# Fitting a minibinder to a DUF2294 family protein

A lone phenylalanine sits among the valines and threonines of the strands that form this binding site, on a DUF2294 family protein from Actinomycetota. A 69-residue minibinder lays two helices across them.

Target sequence, possibly one domain of the protein: MPDRHHSSQQSIASEIAALYKSHYGRGPTSVAVHVVPGAVVCILEDVNSPTQASLLRYGAVDVADATHQRLQIGMADEMRSIVERAVGRPVRVYVPGFNAEDGATTDTFLLDPEEFPA

Starting binder: MSEESVEELERLFEEFAEALKKIAEHFKKKAERNGASPEEKRRDAKFVENVGKSFSRVLIKEIARLAAQ

Co-folded model of the target and the binder:
Amino acid sequence: MPDRHHSSQQSIASEIAALYKSHYGRGPTSVAVHVVPGAVVCILEDVNSPTQASLLRYGAVDVADATHQRLQIGMADEMRSIVERAVGRPVRVYVPGFNAEDGATTDTFLLDPEEFPA
Amino acid sequence: MSEESVEELERLFEEFAEALKKIAEHFKKKAERNGASPEEKRRDAKFVENVGKSFSRVLIKEIARLAAQ
């Protein structure tokens, strides 16, 4: 029986992991979701697709980074919707983070200020 | 720059700092917990650096937007 606080973090983690899996062919090994004042920070581990792993093996690190960044940009609206539904606040700013050699990614969502806090 | 824009700028800095701190803490704890090799530490440090560059890029754009108000 989830309460609202824990359910929001769990739904964000689950839905963002599924979104990455649908585009990368495999899911991350972990997703950490941190809710802080004014932001939601998602940290995903081990997200490289088989193609990105091949690019790294052949020394094409810049191409692997650029490919991931482009996919993050392409997924941004869907990720924004996931977060907004879960926390009930609009996302004002999205900040991506990725390094192909690490295989980790971050998706950070700065939220609109609460005009009428509950 | 208006008083409202100054207040929003202060909040923006605070929000960015808190978010980046969470990311840095995550990788610090990961390295401590896993007994990270020197190669893993180098990759994590480069990752945090790249995240910081992304945050800086977005922050500069938001500052310019607020200063133009």

Every structure and binding effect here is a computer prediction, and none is measured. Each step makes replacements in the parent, the best design so far. Residues belong to the binder unless assigned to the target.

## Step 1: A to F at position 19, F to Y at 47, V to D at 51

A19 in helix 1 and V51 in helix 2 only graze the target, while F47 rests against target F98, N99, D102 and A104 through T106. Do these replacements help or hurt?

Prediction: They hurt badly, leaving no reliable binding pose. Burying an aspartate near target G97 and T106 may be costly, though either new ring could contribute.

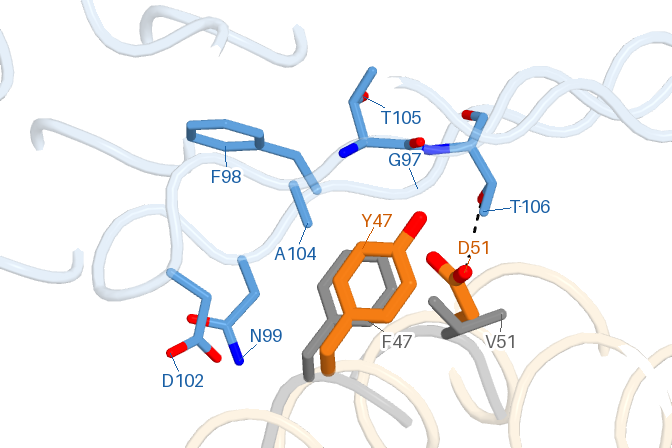
F to Y at position 47 and V to D at 51 near target G97, F98 and T106, with old side chains gray, new ones orange and target residues blue. Only one of the repeated predictions is pictured each time, with dashes for its possible hydrogen bonds; some don't hold up in repeat predictions, and the text doesn't count them.

## Step 2: F to V at position 27, K to I at 30

In helix 1, F27 touches target I43 and A104, and K30 forms a salt bridge with target E45. Does the variant still hold on as well?

Prediction: No, it holds on less well, and its placement is uncertain. Valine's shorter reach and the lost charge are both plausible causes.

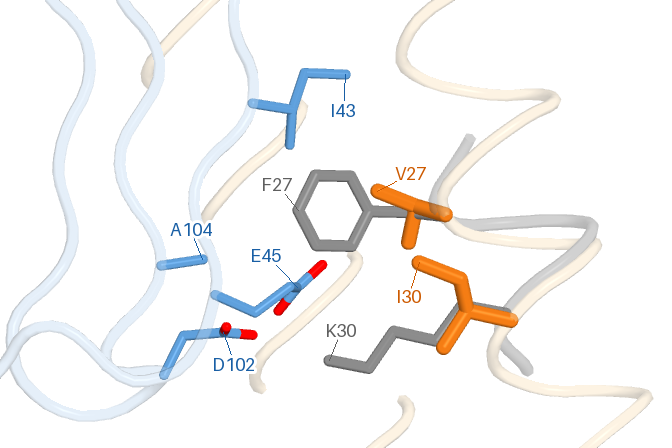
F to V at position 27 and K to I at 30, overlaid on the parent's pose near target I43, E45 and A104.

## Step 3: H to S at position 26, R to Y at 42

H26 in helix 1 leans on target I43 and hydrogen-bonds to target E45. R42 in helix 2 has no lasting contact. Would these replacements hurt how the binder sticks?

Prediction: Yes, severely. No dependable pose emerges. Serine is probably too short to do histidine's job, although its effect is not isolated.

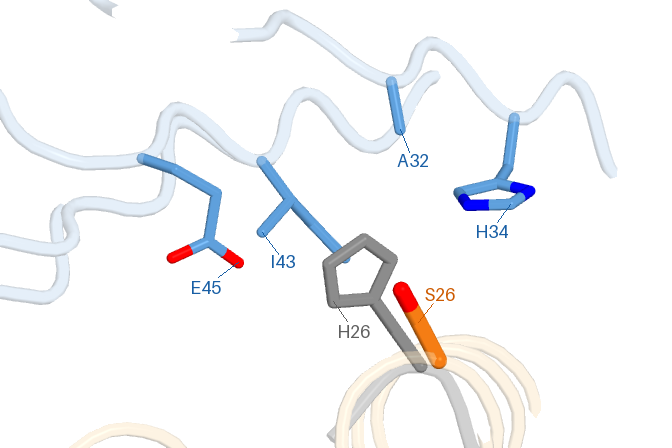
H to S at position 26, overlaid on the parent's pose near target I43 and E45.

## Step 4: K to Q at position 22

K22 in helix 1 lies against target H34 and V36. Does glutamine help or hurt?

Prediction: Neither, so the starting design remains the parent. Q22 touches only target V36, suggesting that lysine's charge adds little here.

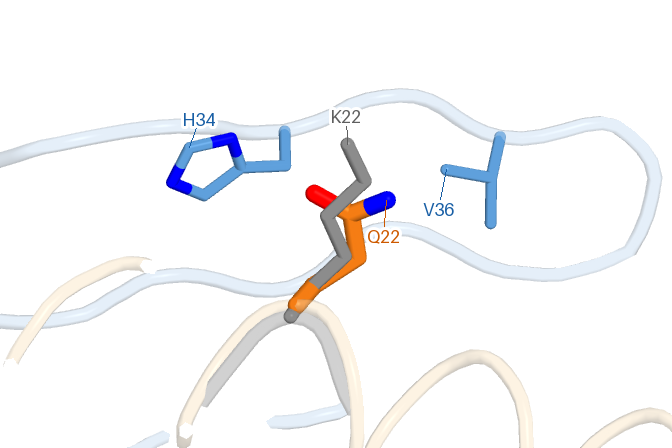
K to Q at position 22 beside target H34 and V36.

## Step 5: F to Y at position 55

F55 in helix 2 covers target V95 and T108. Does the tyrosine variant still hold on as well?

Prediction: Yes, and even better, so it becomes the parent. Y55 keeps those contacts and hydrogen-bonds to target T108. F16 now reaches target V95 and F47 reaches target G97, while S54 loses its hydrogen bond to the backbone of target P96. Tyrosine likely suits this mixed surface by offering a ring to valine and a hydroxyl to threonine.

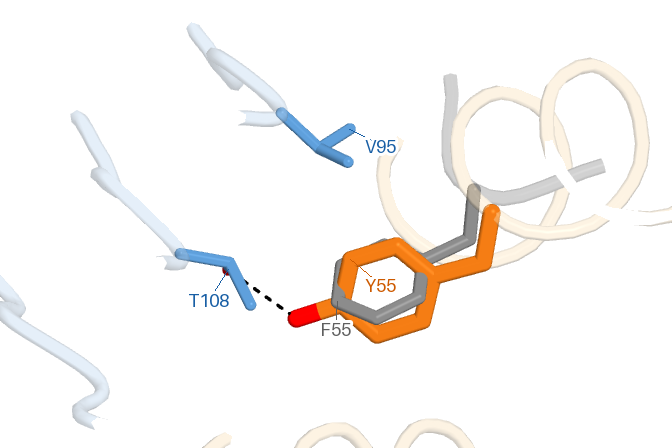
F to Y at position 55 beside target V95 and T108.

## Step 6: I to L at position 23, H to Y at 26, E to D at 62

I23 in helix 1 sits on target V41, I43 and T106, and H26 meets target I43 and E45. E62 in helix 2 has no steady partner in this parent. Would these replacements hurt binding?

Prediction: Yes, greatly. The binder cannot be placed with confidence. Reshaping neighbors on helix 1 may spoil the fit around target I43.

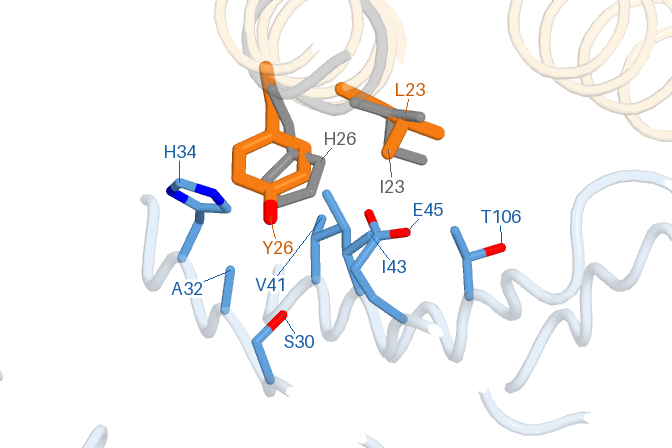
I to L at position 23 and H to Y at 26, overlaid on the parent's pose near target V41, I43 and E45.

## Step 7: D to Q at position 44, Y to D at 55

D44 in helix 2 lies near the like charge of target D102, and Y55 engages target V95 and T108. Does this pair help or hurt?

Prediction: It hurts a great deal, and the pose is unresolved. Trading the ring for a charge beside valine probably outweighs any relief from repulsion.

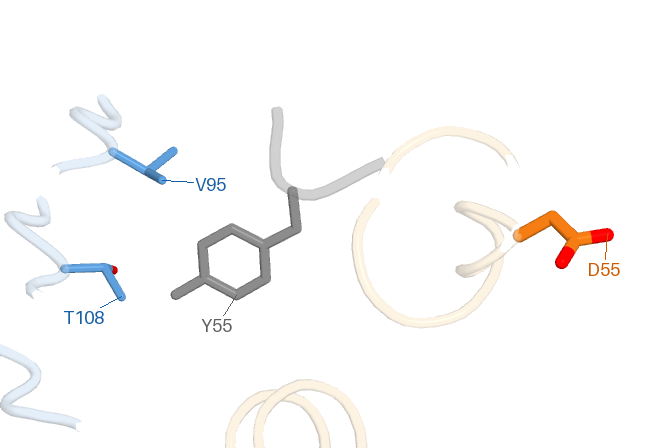
Y to D at position 55, overlaid on the parent's pose near target V95 and T108.

## Step 8: I to Y at position 23, S to R at 54, Y to E at 55

I23 contacts target V41, I43 and T106, S54 brushes target V95 and P96, and Y55 covers target V95 and T108. Does the variant hold on as well as before?

Prediction: No, far less well, with no trustworthy pose. Crowding at 23 and another acid at 55 are both reasonable suspects.

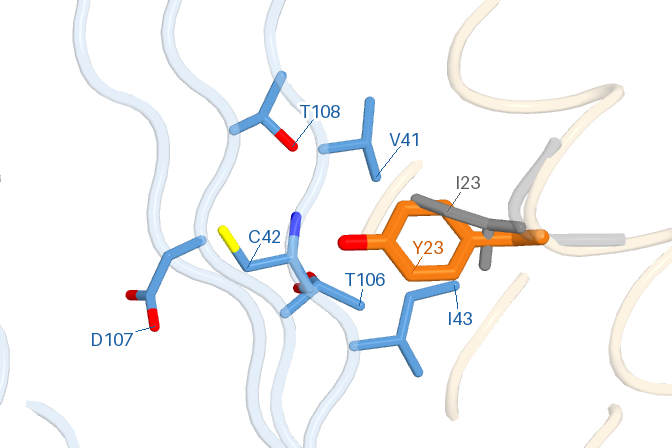
I to Y at position 23, overlaid on the parent's pose near target V41, I43 and T106.

## Step 9: H to Y at position 26

H26 touches target I43 and hydrogen-bonds to target E45. Would tyrosine alone hurt how the binder sticks?

Prediction: Yes, sharply. The larger ring may be hard to accommodate in this particular parent, but there is no reliable pose to show why. This replacement could by itself account for step 6.

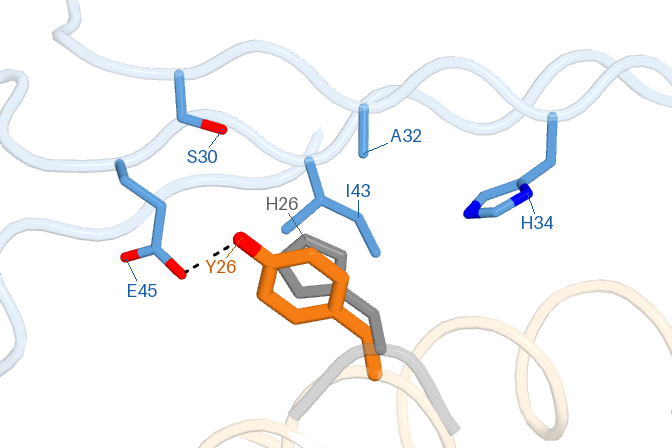
H to Y at position 26 near target A32, I43 and E45.

## Step 10: E to Q at position 15, K to R at 22, S to L at 54

E15 in helix 1 touches target G38 and forms a salt bridge with target R92. K22 meets target H34, and S54 skims target V95 and P96. Do these replacements help or hurt?

Prediction: They hurt heavily. The binder's placement is uncertain, and the old contacts do not single out a cause.

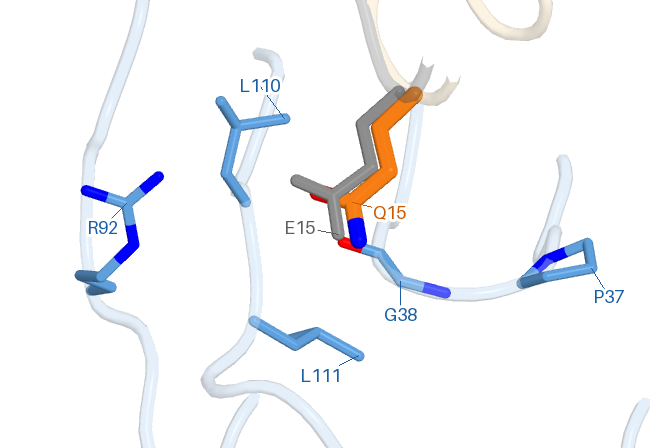
E to Q at position 15 near target G38 and R92.

## Step 11: F to W at position 16, A to D at 19, I to L at 23

Along helix 1, F16 meets target V95 and L110, A19 grazes target V41 and T108, and I23 covers target V41, I43 and T106. Does the variant still hold on as well?

Prediction: No, much less well, and no clear pose remains. Aspartate would likely shed water against this largely nonpolar surface with little in return, though the other replacements may matter too.

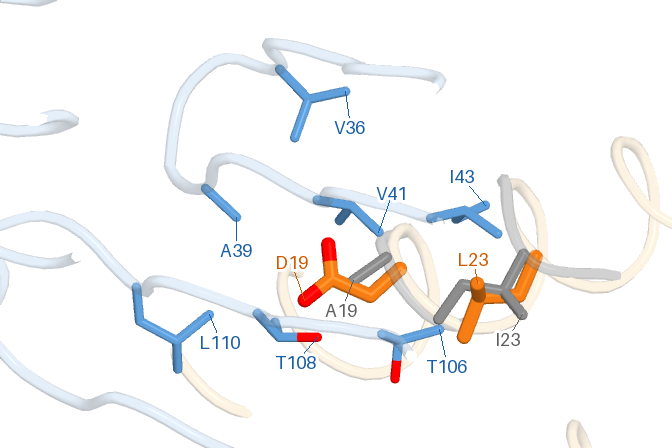
I to L at position 23 and A to D at 19, overlaid on the parent's pose near target V41, I43 and T108.

## Step 12: E to L at position 15, A to L at 19, S to K at 54

E15 contacts target G38 and R92. A19 only just reaches target V41 and T108, as S54 does target V95 and P96. Would these replacements hurt binding?

Prediction: No, they should help greatly, and all three pass into the new parent. L15 settles on target G38 and A39, and L19 on target A39 and V41, while K54 stays marginal. R33 takes over from K30 in the salt bridge to target E45, R11 leaves target P113, and F16 leaves target V95. The leucines' nonpolar packing probably drives the gain, though no replacement is isolated. The salt bridge at 15 appears dispensable here.

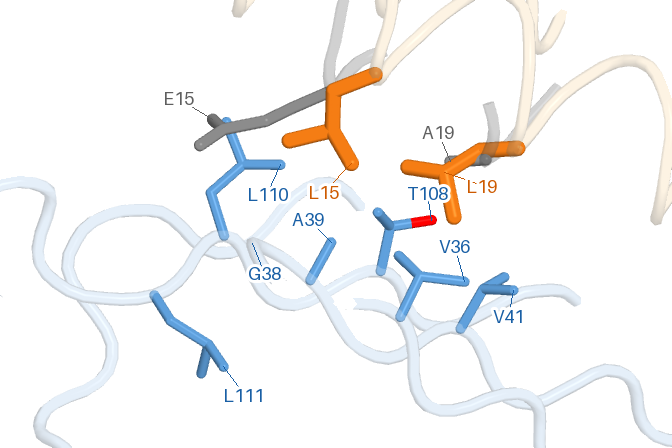
E to L at position 15 and A to L at 19 near target G38, A39 and V41.

## Step 13: K to I at position 22, E to D at 62

In this parent, K22 rests on target H34 and V36, and E62 forms a salt bridge with target R92. Does the pair help or hurt?

Prediction: It helps, and both replacements carry forward. I22 touches target H34, and D62 keeps the salt bridge. No new contact explains the gain, although shorter side chains may give up less freedom on binding.

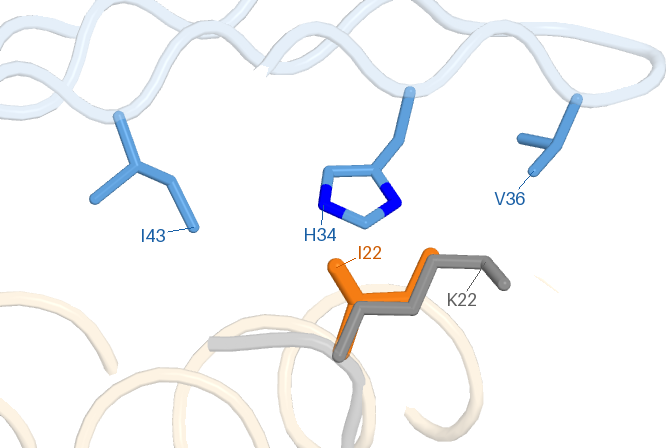
K to I at position 22 near target H34 and V36.

## Step 14: E to R at position 7

E7, early in helix 1, has no persistent target contact. Does the arginine variant still hold on as well?

Prediction: Yes, about as well, and the parent stays. R7 finds no partner either, so the charge reversal is probably too distant to matter.

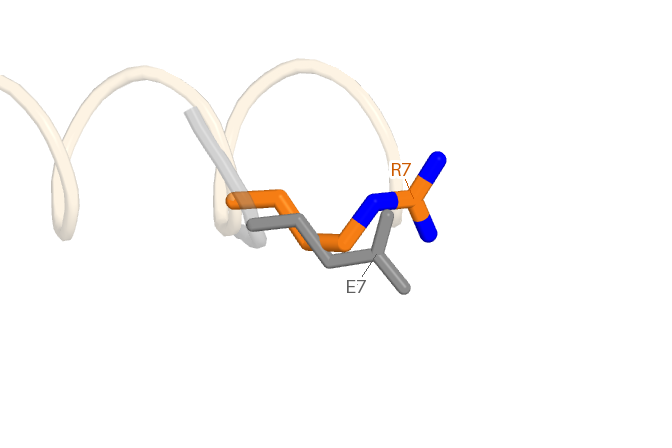
E to R at position 7, with no target residue close enough to draw.

## Step 15: L to P at position 15, F to I at 27, F to L at 47

L15 meets target G38 and A39, and F27 meets target I43 and A104. F47 spans target G97 through N99 and A104 through T106. Would these replacements hurt how the binder sticks?

Prediction: Yes, by a wide margin. P15 retains only target G38, I27 has no steady contact, and L47 retains only target F98. F16, L19 and I23 also lose packing, though I22 gains target V41 and Y55 gains target L110. The smaller side chains probably cannot cover what the rings do, and proline may distort helix 1.

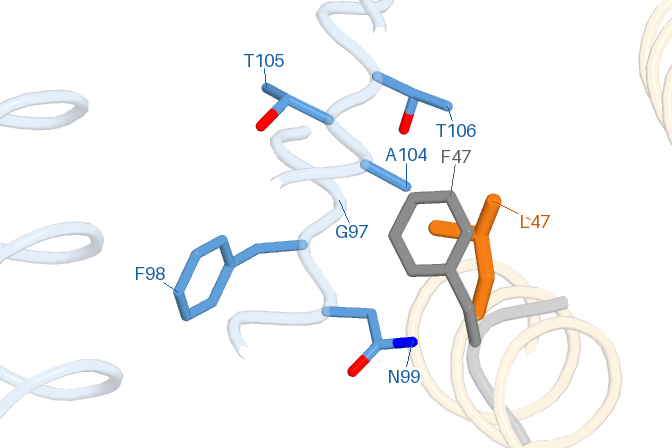
F to L at position 47 near target F98, N99 and T106.

## Step 16: R to K at position 57

R57 in helix 2 makes no regular contact with the target. Does lysine help or hurt?

Prediction: Neither, and the parent is kept. K57 preserves the charge and likewise lacks a partner, which likely explains the indifference.

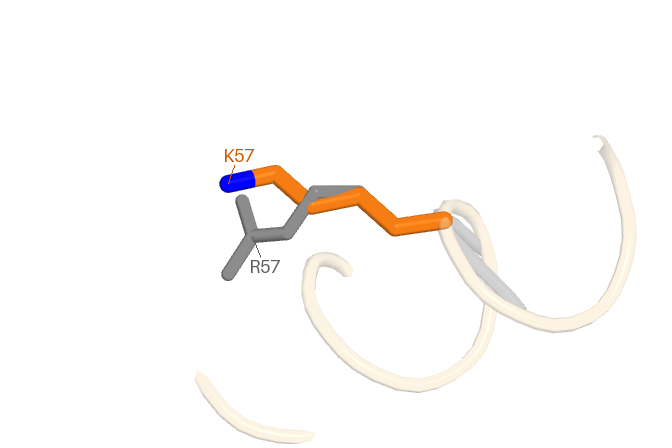
R to K at position 57, with no target residue near enough to show.

## Step 17: L to Q at position 12, K to E at 30

L12 in helix 1 brushes target R92, and K30 lies against target E45. Does the variant hold on as well as its parent?

Prediction: No, far less well. Q12 still brushes target R92, while E30 hardly reaches target E45. Repulsion between the glutamates is a likely cause, though losing leucine may also count.

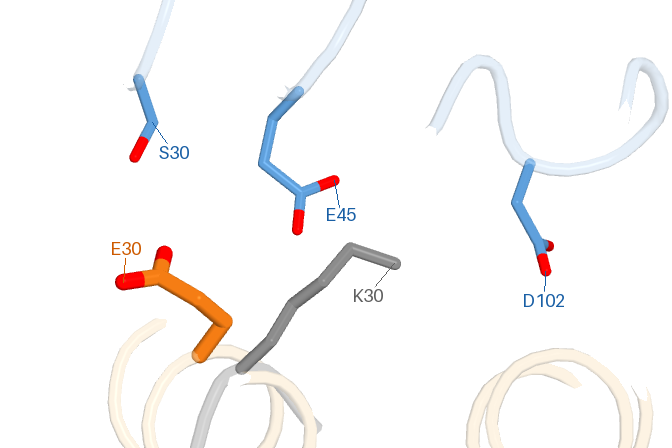
K to E at position 30 near target E45 and D102.

## Step 18: H to Y at position 26, E to K at 40

H26 still contacts target I43 and E45, while E40 in helix 2 has no steady partner. Would this pair hurt binding?

Prediction: No, likely no real effect, so neither is kept. Y26 fits against target A32, I43 and E45, preserving the hydrogen bond. K40 forms a salt bridge with target D102, and K30 regains its bridge to target E45. The tyrosine so costly in step 9 is tolerated here, perhaps because K40 compensates or because the parent has changed.

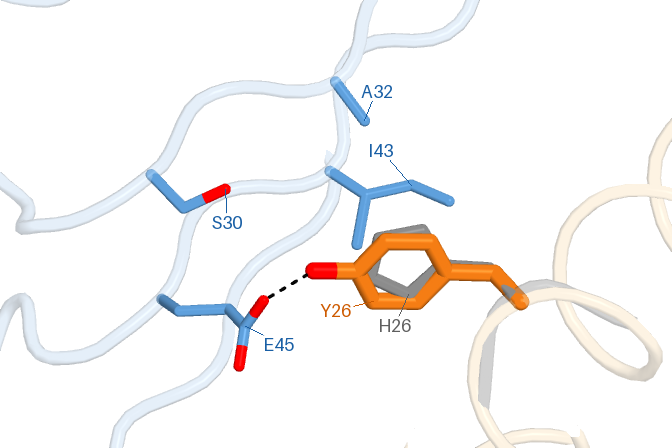
H to Y at position 26 beside target A32, I43 and E45.

## What does this target want from a binder?

The best design comes from step 13 and carries L15, L19, I22, K54, Y55 and D62. It has a confidently modelled interface and is predicted to bind far better than the start.

Final binder: MSEESVEELERLFELFAELLKIIAEHFKKKAERNGASPEEKRRDAKFVENVGKKYSRVLIKDIARLAAQ

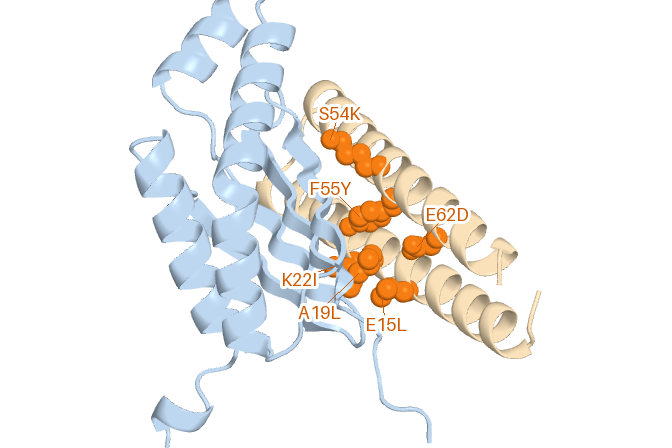
The final complex, with the target pale blue, the binder pale orange and side chains that differ from the start as orange spheres.

The predictions favor a nonpolar face on helix 1: leucines at 15 and 19 over target G38, A39 and V41, F16 on target L110, I23 on target V41 and T106, and F27 on target I43 and A104. On helix 2 they favor rings, with F47 beside target F98 and Y55 hydrogen-bonding to target T108. Only Y55 shows its benefit in isolation.

Around that core, they favor H26, K30 and R33 near target E45, and I22 on target H34 together with D62 opposite target R92. Positions 7 and 57 tolerate the replacements tried.

The predictions argue against acids at 19, 30, 51 or 55, smaller side chains at 26, 27 or 47, and proline at 15, though each of these warnings rests on combined replacements. Tyrosine at 26 is a risk that depends on the rest of the binder.